Biochemist: The target is an XRE family transcriptional regulator from Bacillales, and the binder is an antibody Fv with a heavy and a light chain, each numbered sequentially from its first residue.
Target sequence: MSNIVEEHRKKLEKSQEEIATHLGISRQHYNAIENNRSKPSVELAKALAEVLGISWTIFFDNEVNT
Starting Fv, heavy chain then light chain: VH: QVQLVQSGAEVKKPGSSVKVSCKASGYTSTVIQDNWVRQAPGQGLEWMGRVYWFNGRADYAEKFKKRVTITADKSTSTAYMELSSLRSEDTAVYYCARESQSPFYFAYWGQGTLVTVSS VL: EIVLTQSPDFQSVTPKEKVTITCSANSAVDKLYWYQQKPDQSPKLWVHGTKHLASGVPSRFSGSGSGTDFTLTINSLEAEDAATYYCHHTSTTPDTFGGGTKVEIK

Structure prediction before any mutation:
Amino acid sequence: MSNIVEEHRKKLEKSQEEIATHLGISRQHYNAIENNRSKPSVELAKALAEVLGISWTIFFDNEVNT
Amino acid sequence: QVQLVQSGAEVKKPGSSVKVSCKASGYTSTVIQDNWVRQAPGQGLEWMGRVYWFNGRADYAEKFKKRVTITADKSTSTAYMELSSLRSEDTAVYYCARESQSPFYFAYWGQGTLVTVSS
Amino acid sequence: EIVLTQSPDFQSVTPKEKVTITCSANSAVDKLYWYQQKPDQSPKLWVHGTKHLASGVPSRFSGSGSGTDFTLTINSLEAEDAATYYCHHTSTTPDTFGGGTKVEIK
């Protein structure tokens, strides 16, 4: 289980589109963040963490990258 | 316990503008969206639009898109709704609404601001 | 935009009897929300995610439905339940509300 962000989104039974729309960003932007291809700003990371019920610092963990 | 406090009632002439503020008291979590909903006397709820807190982007209902501006001031945790070119049919109570952390839809509502437009 | 049609517009119901409010969408809605509003008060979140009661909502309330058809039920009406109930969706922009259902005690 390497993607905690995806895991928590799926626990909420939300699509990537639903999360992105709720935050006011594109689905493509959310997808890049969820898959560690882009890092959110600290502000966006805290908003994502609030929505997903995770620590915002997870987005800055370098465990898995391309 | 979050409470949203809105600015006071206003009486306006047709053609003018109104700006209603909405500030959290007892603030407890990250704001994601601030939504505005109005209710004309004896009528139902009508969504006007929202602002996304982190980037300031806004979405508007088509009916209001030309006349409404919704903004957020992160430094004061205050959202604003400005409606221009007021008409008598804009007489309504205007509510701000914000989501809670869980659930994330309209869990907190302001007390409402009565805006009366009369000649 | 998705139009939400509530039925009935108005119900006068004897205490302790069941109240059923429907909300029908003109296209599929993922999740529906219900608000309670009493005269001269702000709306209150009552049900979220179609079926989850908001904090402090009595267990006599329940929400159900999927797709285009949703229901709010009051199992046994109490005097304090007299209010107007609105359904709401956020599945697409713009958000819309149903027209409301006013529930009164007979």

Structural biologist: Every structure and binding effect we discuss is a computer prediction; none has been measured at the bench.

Biochemist: Take two substitutions in the second heavy-chain CDR: heavy Tyr52 to Asp with heavy Arg57 to Lys. Does this design still hold onto the target as well as the starting Fv?

Structural biologist: No, it is predicted to hold on far less well, so the starting Fv remains the incumbent. There, heavy Tyr52 packs against target His22, Leu23 and Gly24, while heavy Arg57 hydrogen-bonds to the backbone of Gly24. The variant's modelled placement is too uncertain to read new contacts from. A likely reason is that small, charged Asp cannot replace the broad aromatic contact of Tyr, though the Lys substitution may contribute.

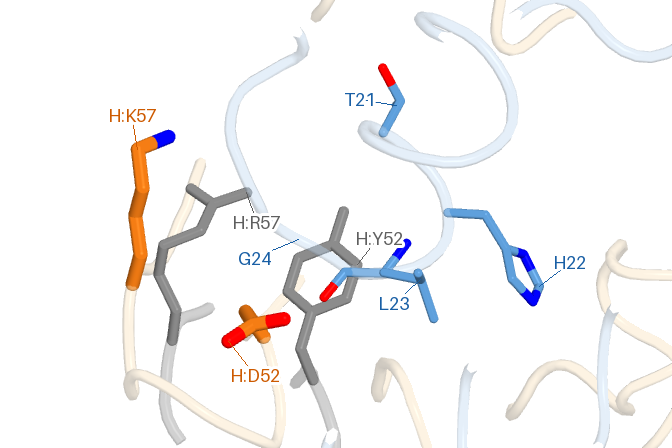
Close-up of heavy Tyr52 to Asp and heavy Arg57 to Lys, old side chains gray, new ones orange, and target Thr21, His22, Leu23 and Gly24 blue. Each close-up shows one of several predicted models, with close polar atoms joined by dashes; the discussion ignores those that don't recur across predictions.

Biochemist: Next, heavy Gln33 to Thr in the first CDR, together with heavy Tyr105 to Leu in the third. Is that a favourable change for binding?

Structural biologist: Unfavourable, by prediction, and the incumbent stands. Heavy Gln33 hydrogen-bonds to both the side chain and the backbone of target His22, whereas heavy Tyr105 has no lasting target contact. Again the variant's pose can't be trusted in detail. Shorter Thr probably can't keep both of Gln's hydrogen bonds, but the paired design doesn't isolate that effect.

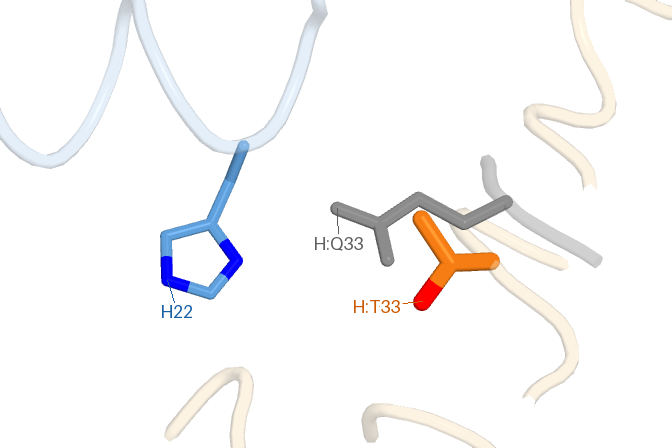
Close-up of heavy Gln33 to Thr, with target His22 drawn.

Biochemist: On the light chain, Asp30 to Arg in the first CDR. Does it compromise binding relative to the incumbent?

Structural biologist: No, it is predicted to match it, so it isn't carried forward. Light Asp30 sits near target Glu18, negative beside negative. Arg instead forms a salt bridge with Glu18 and hydrogen-bonds to the backbone of Glu13. The charge match looks better, yet the prediction shows no net gain, and the contacts don't explain why.

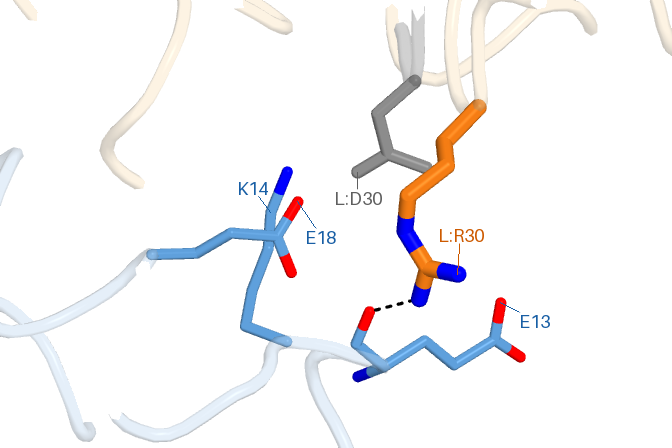
Close-up of light Asp30 to Arg, with target Glu13, Lys14 and Glu18 drawn.

Biochemist: Evaluate heavy Tyr52 to Phe with heavy Pro103 to Ile, the latter in the third CDR: better binder, worse or equivalent?

Structural biologist: Better binder, by prediction; both substitutions carry forward. Phe52 keeps the packing on target His22, Leu23 and Gly24. Pro103 has no steady target contact, and Ile103 only grazes Lys14. Phe keeps the aromatic ring and drops a hydroxyl that shows no target hydrogen bond, so losing it may cost little. The contacts don't show where the gain comes from, or which substitution brings it.

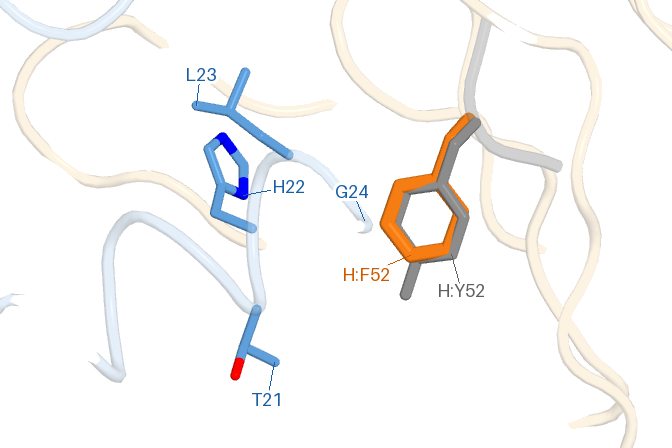
Close-up of heavy Tyr52 to Phe, with target Thr21, His22, Leu23 and Gly24 drawn.

Biochemist: Now two neighbours in the first heavy CDR: Thr30 to Ile and Ile32 to Leu. Judge this design: does binding drop?

Structural biologist: Yes, a drop is predicted, and neither is kept. Ile30 still packs on target Glu50 and adds Lys46. Leu32 keeps His22, Ala47 and Val51 but loses the packing that Ile32 had on Leu23 and Glu50. Heavy Gln101 also gains a hydrogen bond to the backbone of Val51. Leu's different shape may fit this patch less well, but the pair leaves the blame unassigned.

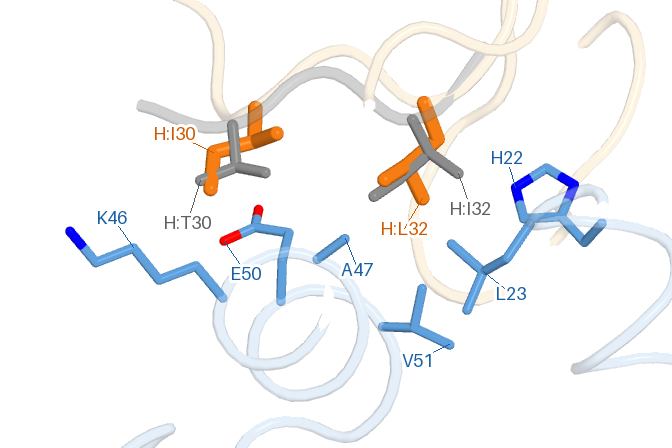
Close-up of heavy Thr30 to Ile and heavy Ile32 to Leu, with target His22, Leu23, Lys46, Ala47, Glu50 and Val51 drawn.

Biochemist: Heavy Phe54 to His in the second CDR, plus light Lys31 to Arg in the first. Does this variant hold on as well as the incumbent?

Structural biologist: Yes, and better, according to the prediction; both substitutions join the incumbent. Phe54 packs on target Ile25 and Leu44. His54 gives up Ile25, but packs on Glu43, Leu44 and Ala47 and hydrogen-bonds to the backbone of Leu23. Light Arg31 keeps the salt bridge that Lys31 made with Glu18. Heavy Gln101 now hydrogen-bonds to the backbone of Val51. The polar contact available to His may help, though the two substitutions aren't separated.

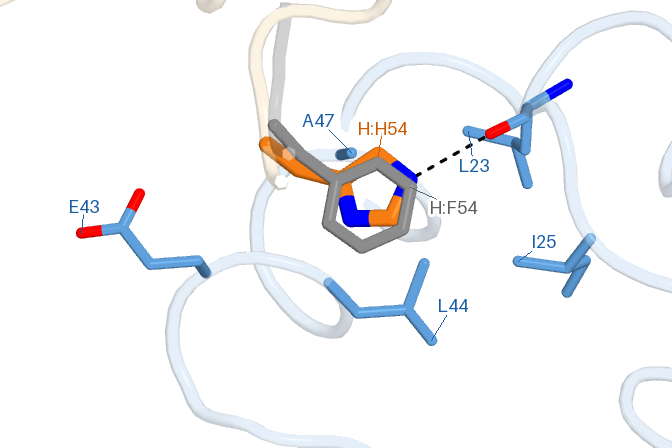
Close-up of heavy Phe54 to His, with target Leu23, Ile25, Glu43, Leu44 and Ala47 drawn.

Biochemist: Heavy Ser29 to Arg with heavy Thr30 to Ala, at the edge of the first CDR. Favourable or not?

Structural biologist: Neutral, as predicted, so the incumbent keeps Ser29 and Thr30. Ser29 hydrogen-bonds to target Glu50; Arg29 makes a salt bridge with it instead. Ala30 still packs on Glu50, as Thr30 does, while heavy Gln101 loses its packing on Val51. One polar contact to Glu50 seems to have been traded for another.

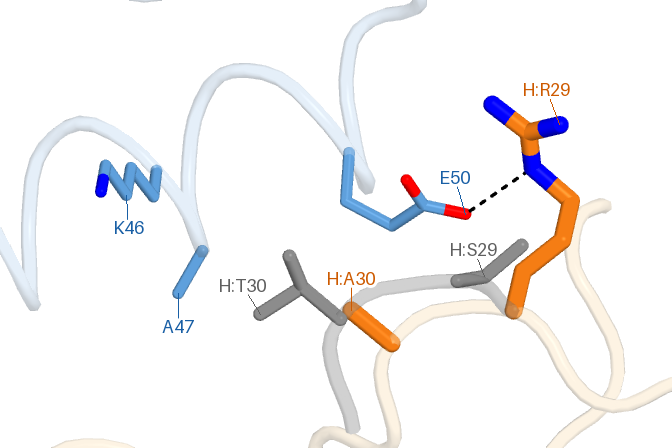
Close-up of heavy Ser29 to Arg and heavy Thr30 to Ala, with target Lys46, Ala47 and Glu50 drawn.

Biochemist: Heavy Thr30 to Ile returns, this time alone. Does it compromise binding relative to the incumbent?

Structural biologist: No, it is a predicted improvement, and Ile30 is carried forward. Thr30 packs on target Glu50; Ile30 does too and reaches Lys46. Its larger greasy side chain probably covers more of the two residues' carbon chains. This also shifts suspicion for the earlier paired loss towards Leu32, although the surrounding design has changed since then.

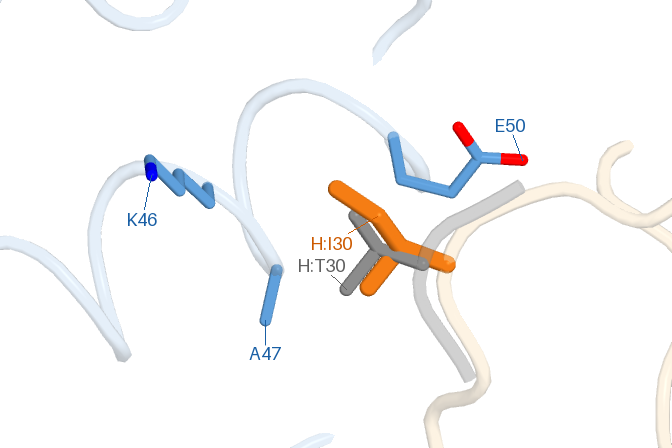
Close-up of heavy Thr30 to Ile, with target Lys46, Ala47 and Glu50 drawn.

Biochemist: Evaluate heavy His54 to Ile with heavy Gln101 to Thr in the third CDR: better, worse or equivalent?

Structural biologist: Worse binder, by prediction; His54 and Gln101 stay. Ile54 still packs on target Glu43 and Leu44 but loses the hydrogen bond to the backbone of Leu23. Thr101 gives up Gln's hydrogen bond to the backbone of Val51, gaining one to Glu50 and packing on Ala47 and Glu50. The lost backbone hydrogen bonds plausibly outweigh those gains, but the design can't say which matters more.

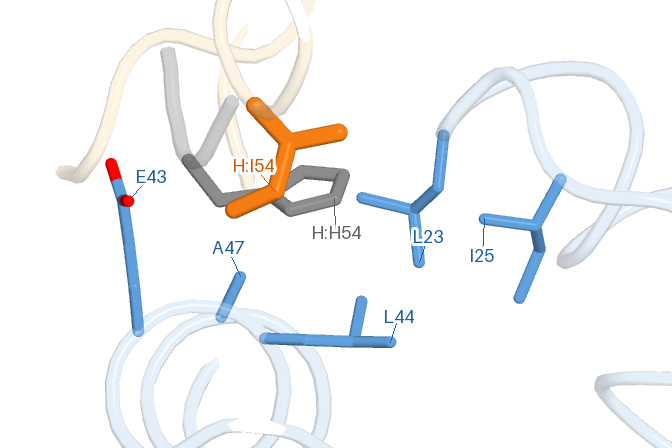
Close-up of heavy His54 to Ile, with target Leu23, Ile25, Glu43, Leu44 and Ala47 drawn.

Biochemist: Heavy Gln33 to Ile, combined with light Asp30 to Arg. Does binding to the target drop?

Structural biologist: Yes, steeply, in the prediction, and the incumbent is unchanged. Ile33 still packs on target His22 but loses both of Gln33's hydrogen bonds there. The whole pose shifts, and heavy Ile32 loses packing on His22, Leu23 and Ala47. Light Arg30 again pairs with Glu18. Since that Arg was neutral alone in an earlier background, the likelier culprit is Ile33, which cannot hydrogen-bond through its side chain.

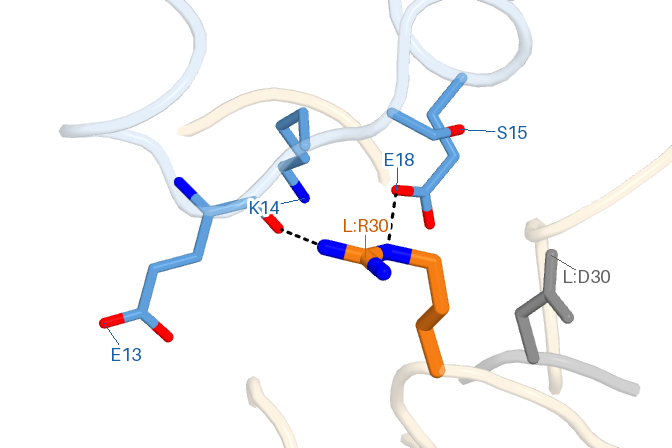
Close-up of light Asp30 to Arg, with target Glu13, Lys14, Ser15 and Glu18 drawn.

Biochemist: Heavy Ser102 to Asn and light Thr92 to Glu, each in its chain's third CDR. Does this design hold on as well as before?

Structural biologist: Yes, just as well, by prediction, so neither is adopted. None of the four side chains, old or new, has a steady contact with the target, which would fit the lack of effect.

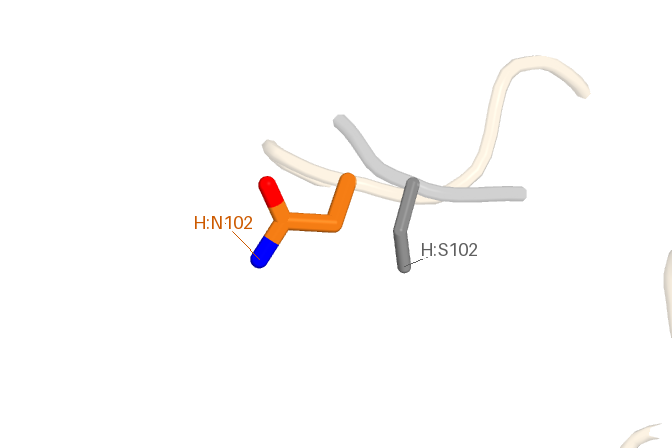
Close-up of heavy Ser102 to Asn, with no target residue close enough to be drawn.

Biochemist: Heavy Ile30 to Thr with heavy His54 to Phe would restore two starting residues. Is that favourable?

Structural biologist: Unfavourable, the prediction says, and Ile30 and His54 stay. Thr30 loses the packing on target Lys46 while keeping Glu50. Phe54 regains Ile25 and still packs on Glu43 and Leu44, but lacks His54's hydrogen bond to the backbone of Leu23. The smaller Thr is a probable contributor, given the gain from Ile30 alone; the share due to Phe54 is unresolved.

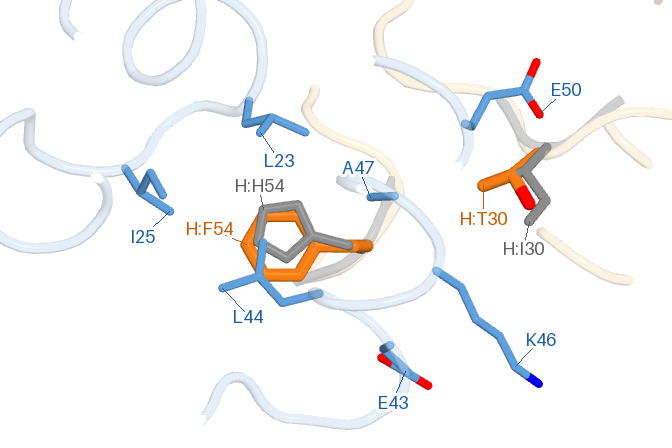
Close-up of heavy Ile30 to Thr and heavy His54 to Phe, with target Leu23, Ile25, Glu43, Leu44, Lys46, Ala47 and Glu50 drawn.

Biochemist: Heavy His54 to Gly and heavy Gln101 to Ile. Does the pair compromise binding relative to the incumbent?

Structural biologist: Yes, badly, by prediction; the incumbent stands. His54 and Gln101 hydrogen-bond to the backbones of target Leu23 and Val51, respectively. Neither Gly nor Ile has a side chain able to do that, which may explain the loss. The variant's own placement is too unsure to show what replaces those contacts.

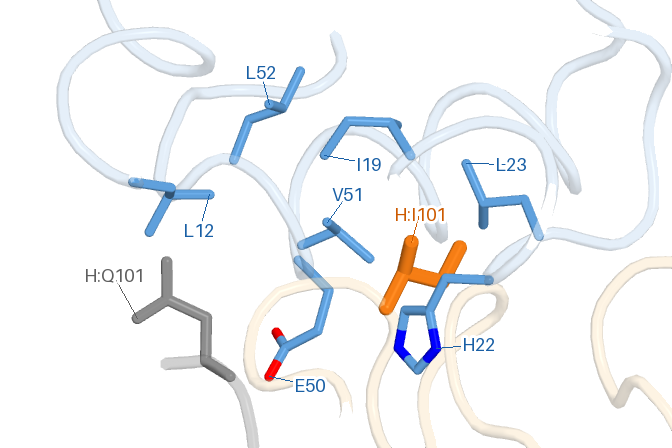
Close-up of heavy Gln101 to Ile, the variant laid onto the earlier design's pose, with target Leu12, Ile19, His22, Leu23, Glu50, Val51 and Leu52 drawn.

Biochemist: Evaluate heavy Ile32 to Thr with heavy Gln101 to Gly: better, worse or equivalent?

Structural biologist: Worse binder, by prediction, and neither is kept. Ile32 packs on target His22, Leu23, Ala47, Glu50 and Val51; Thr32 keeps only the first two, adding a hydrogen bond to His22. Gly101 loses the contacts with Val51, though its backbone hydrogen-bonds to His22. Heavy Gln33 also loses its hydrogen bond to the His22 side chain. Reduced greasy contact is a reasonable explanation, with the two substitutions' shares unknown.

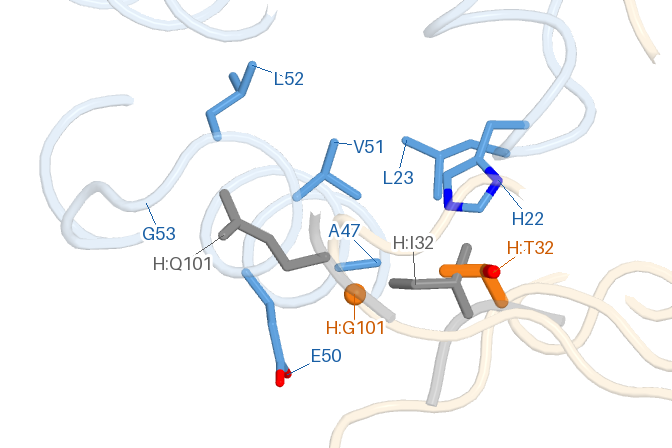
Close-up of heavy Ile32 to Thr and heavy Gln101 to Gly, with target His22, Leu23, Ala47, Glu50, Val51, Leu52 and Gly53 drawn.

Biochemist: Heavy Ile30 to Arg with heavy Phe104 to Lys, in the first and third CDRs. Judge it: does binding drop?

Structural biologist: Yes, a large drop is predicted, and both are left out. Arg30 gains a salt bridge with target Glu43 but sits near Lys46, positive beside positive. Phe104 packs on Lys14, Ile19, His22 and Val51; Lys104 keeps no steady contact. Losing that aromatic packing is a likely cause, though Arg30 may add to the harm.

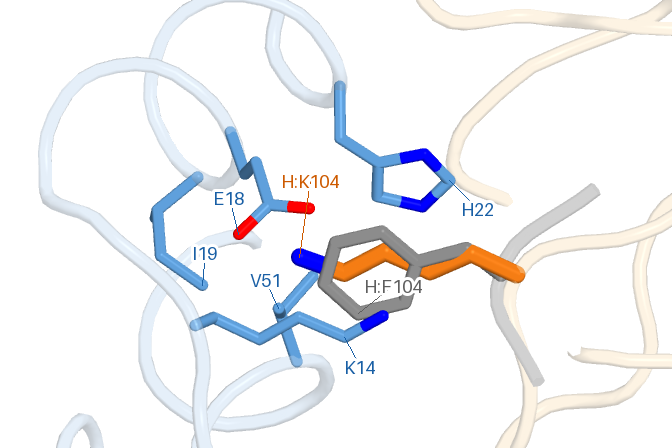
Close-up of heavy Phe104 to Lys, with target Lys14, Glu18, Ile19, His22 and Val51 drawn.

Biochemist: Which design finishes as the overall best?

Structural biologist: The one carrying heavy Thr30 to Ile, Tyr52 to Phe, Phe54 to His and Pro103 to Ile, with light Lys31 to Arg. It is predicted to bind far better than the starting Fv, and its modelled interface carries moderate confidence.
Final Fv, heavy chain then light chain: VH: QVQLVQSGAEVKKPGSSVKVSCKASGYTSIVIQDNWVRQAPGQGLEWMGRVFWHNGRADYAEKFKKRVTITADKSTSTAYMELSSLRSEDTAVYYCARESQSIFYFAYWGQGTLVTVSS VL: EIVLTQSPDFQSVTPKEKVTITCSANSAVDRLYWYQQKPDQSPKLWVHGTKHLASGVPSRFSGSGSGTDFTLTINSLEAEDAATYYCHHTSTTPDTFGGGTKVEIK

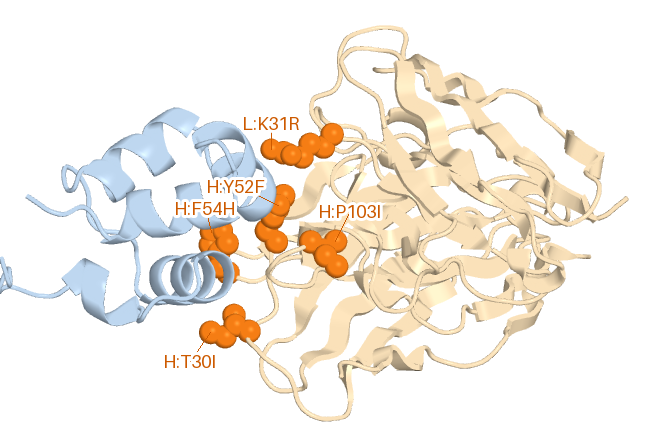
The whole final complex, target pale blue and binder pale orange, with the side chains that differ from the start as orange spheres.

Biochemist: So what does this target want from a binder?

Structural biologist: The predictions favor a heavy-chain surface that is greasy in the middle and selectively polar around it. Heavy position 52 wants an aromatic ring over His22, Leu23 and Gly24; Phe serves, and Asp appears in a steep loss. Position 104 also seems to want an aromatic, and Lys looks like a poor choice. Position 32 appears to suit Ile, with Leu and Thr both found in weaker designs. At position 30, Ile beats Thr, the clearest single result here.

Biochemist: And the polar positions?

Structural biologist: Keep Gln at heavy 33 for His22: Thr and Ile both accompany losses. His at 54 and Gln at 101 reach the backbones of Leu23 and Val51, and their replacements fare worse, always in pairs. On the light chain, Arg at 31 can pair with Glu18, but its own benefit is unproven, and a second Arg at 30 adds nothing clear. Avoid trading away hydrogen bonds to the target's backbone for grease alone, and avoid placing positive charge near Lys46 or Lys14 without a nearby acid to pair with.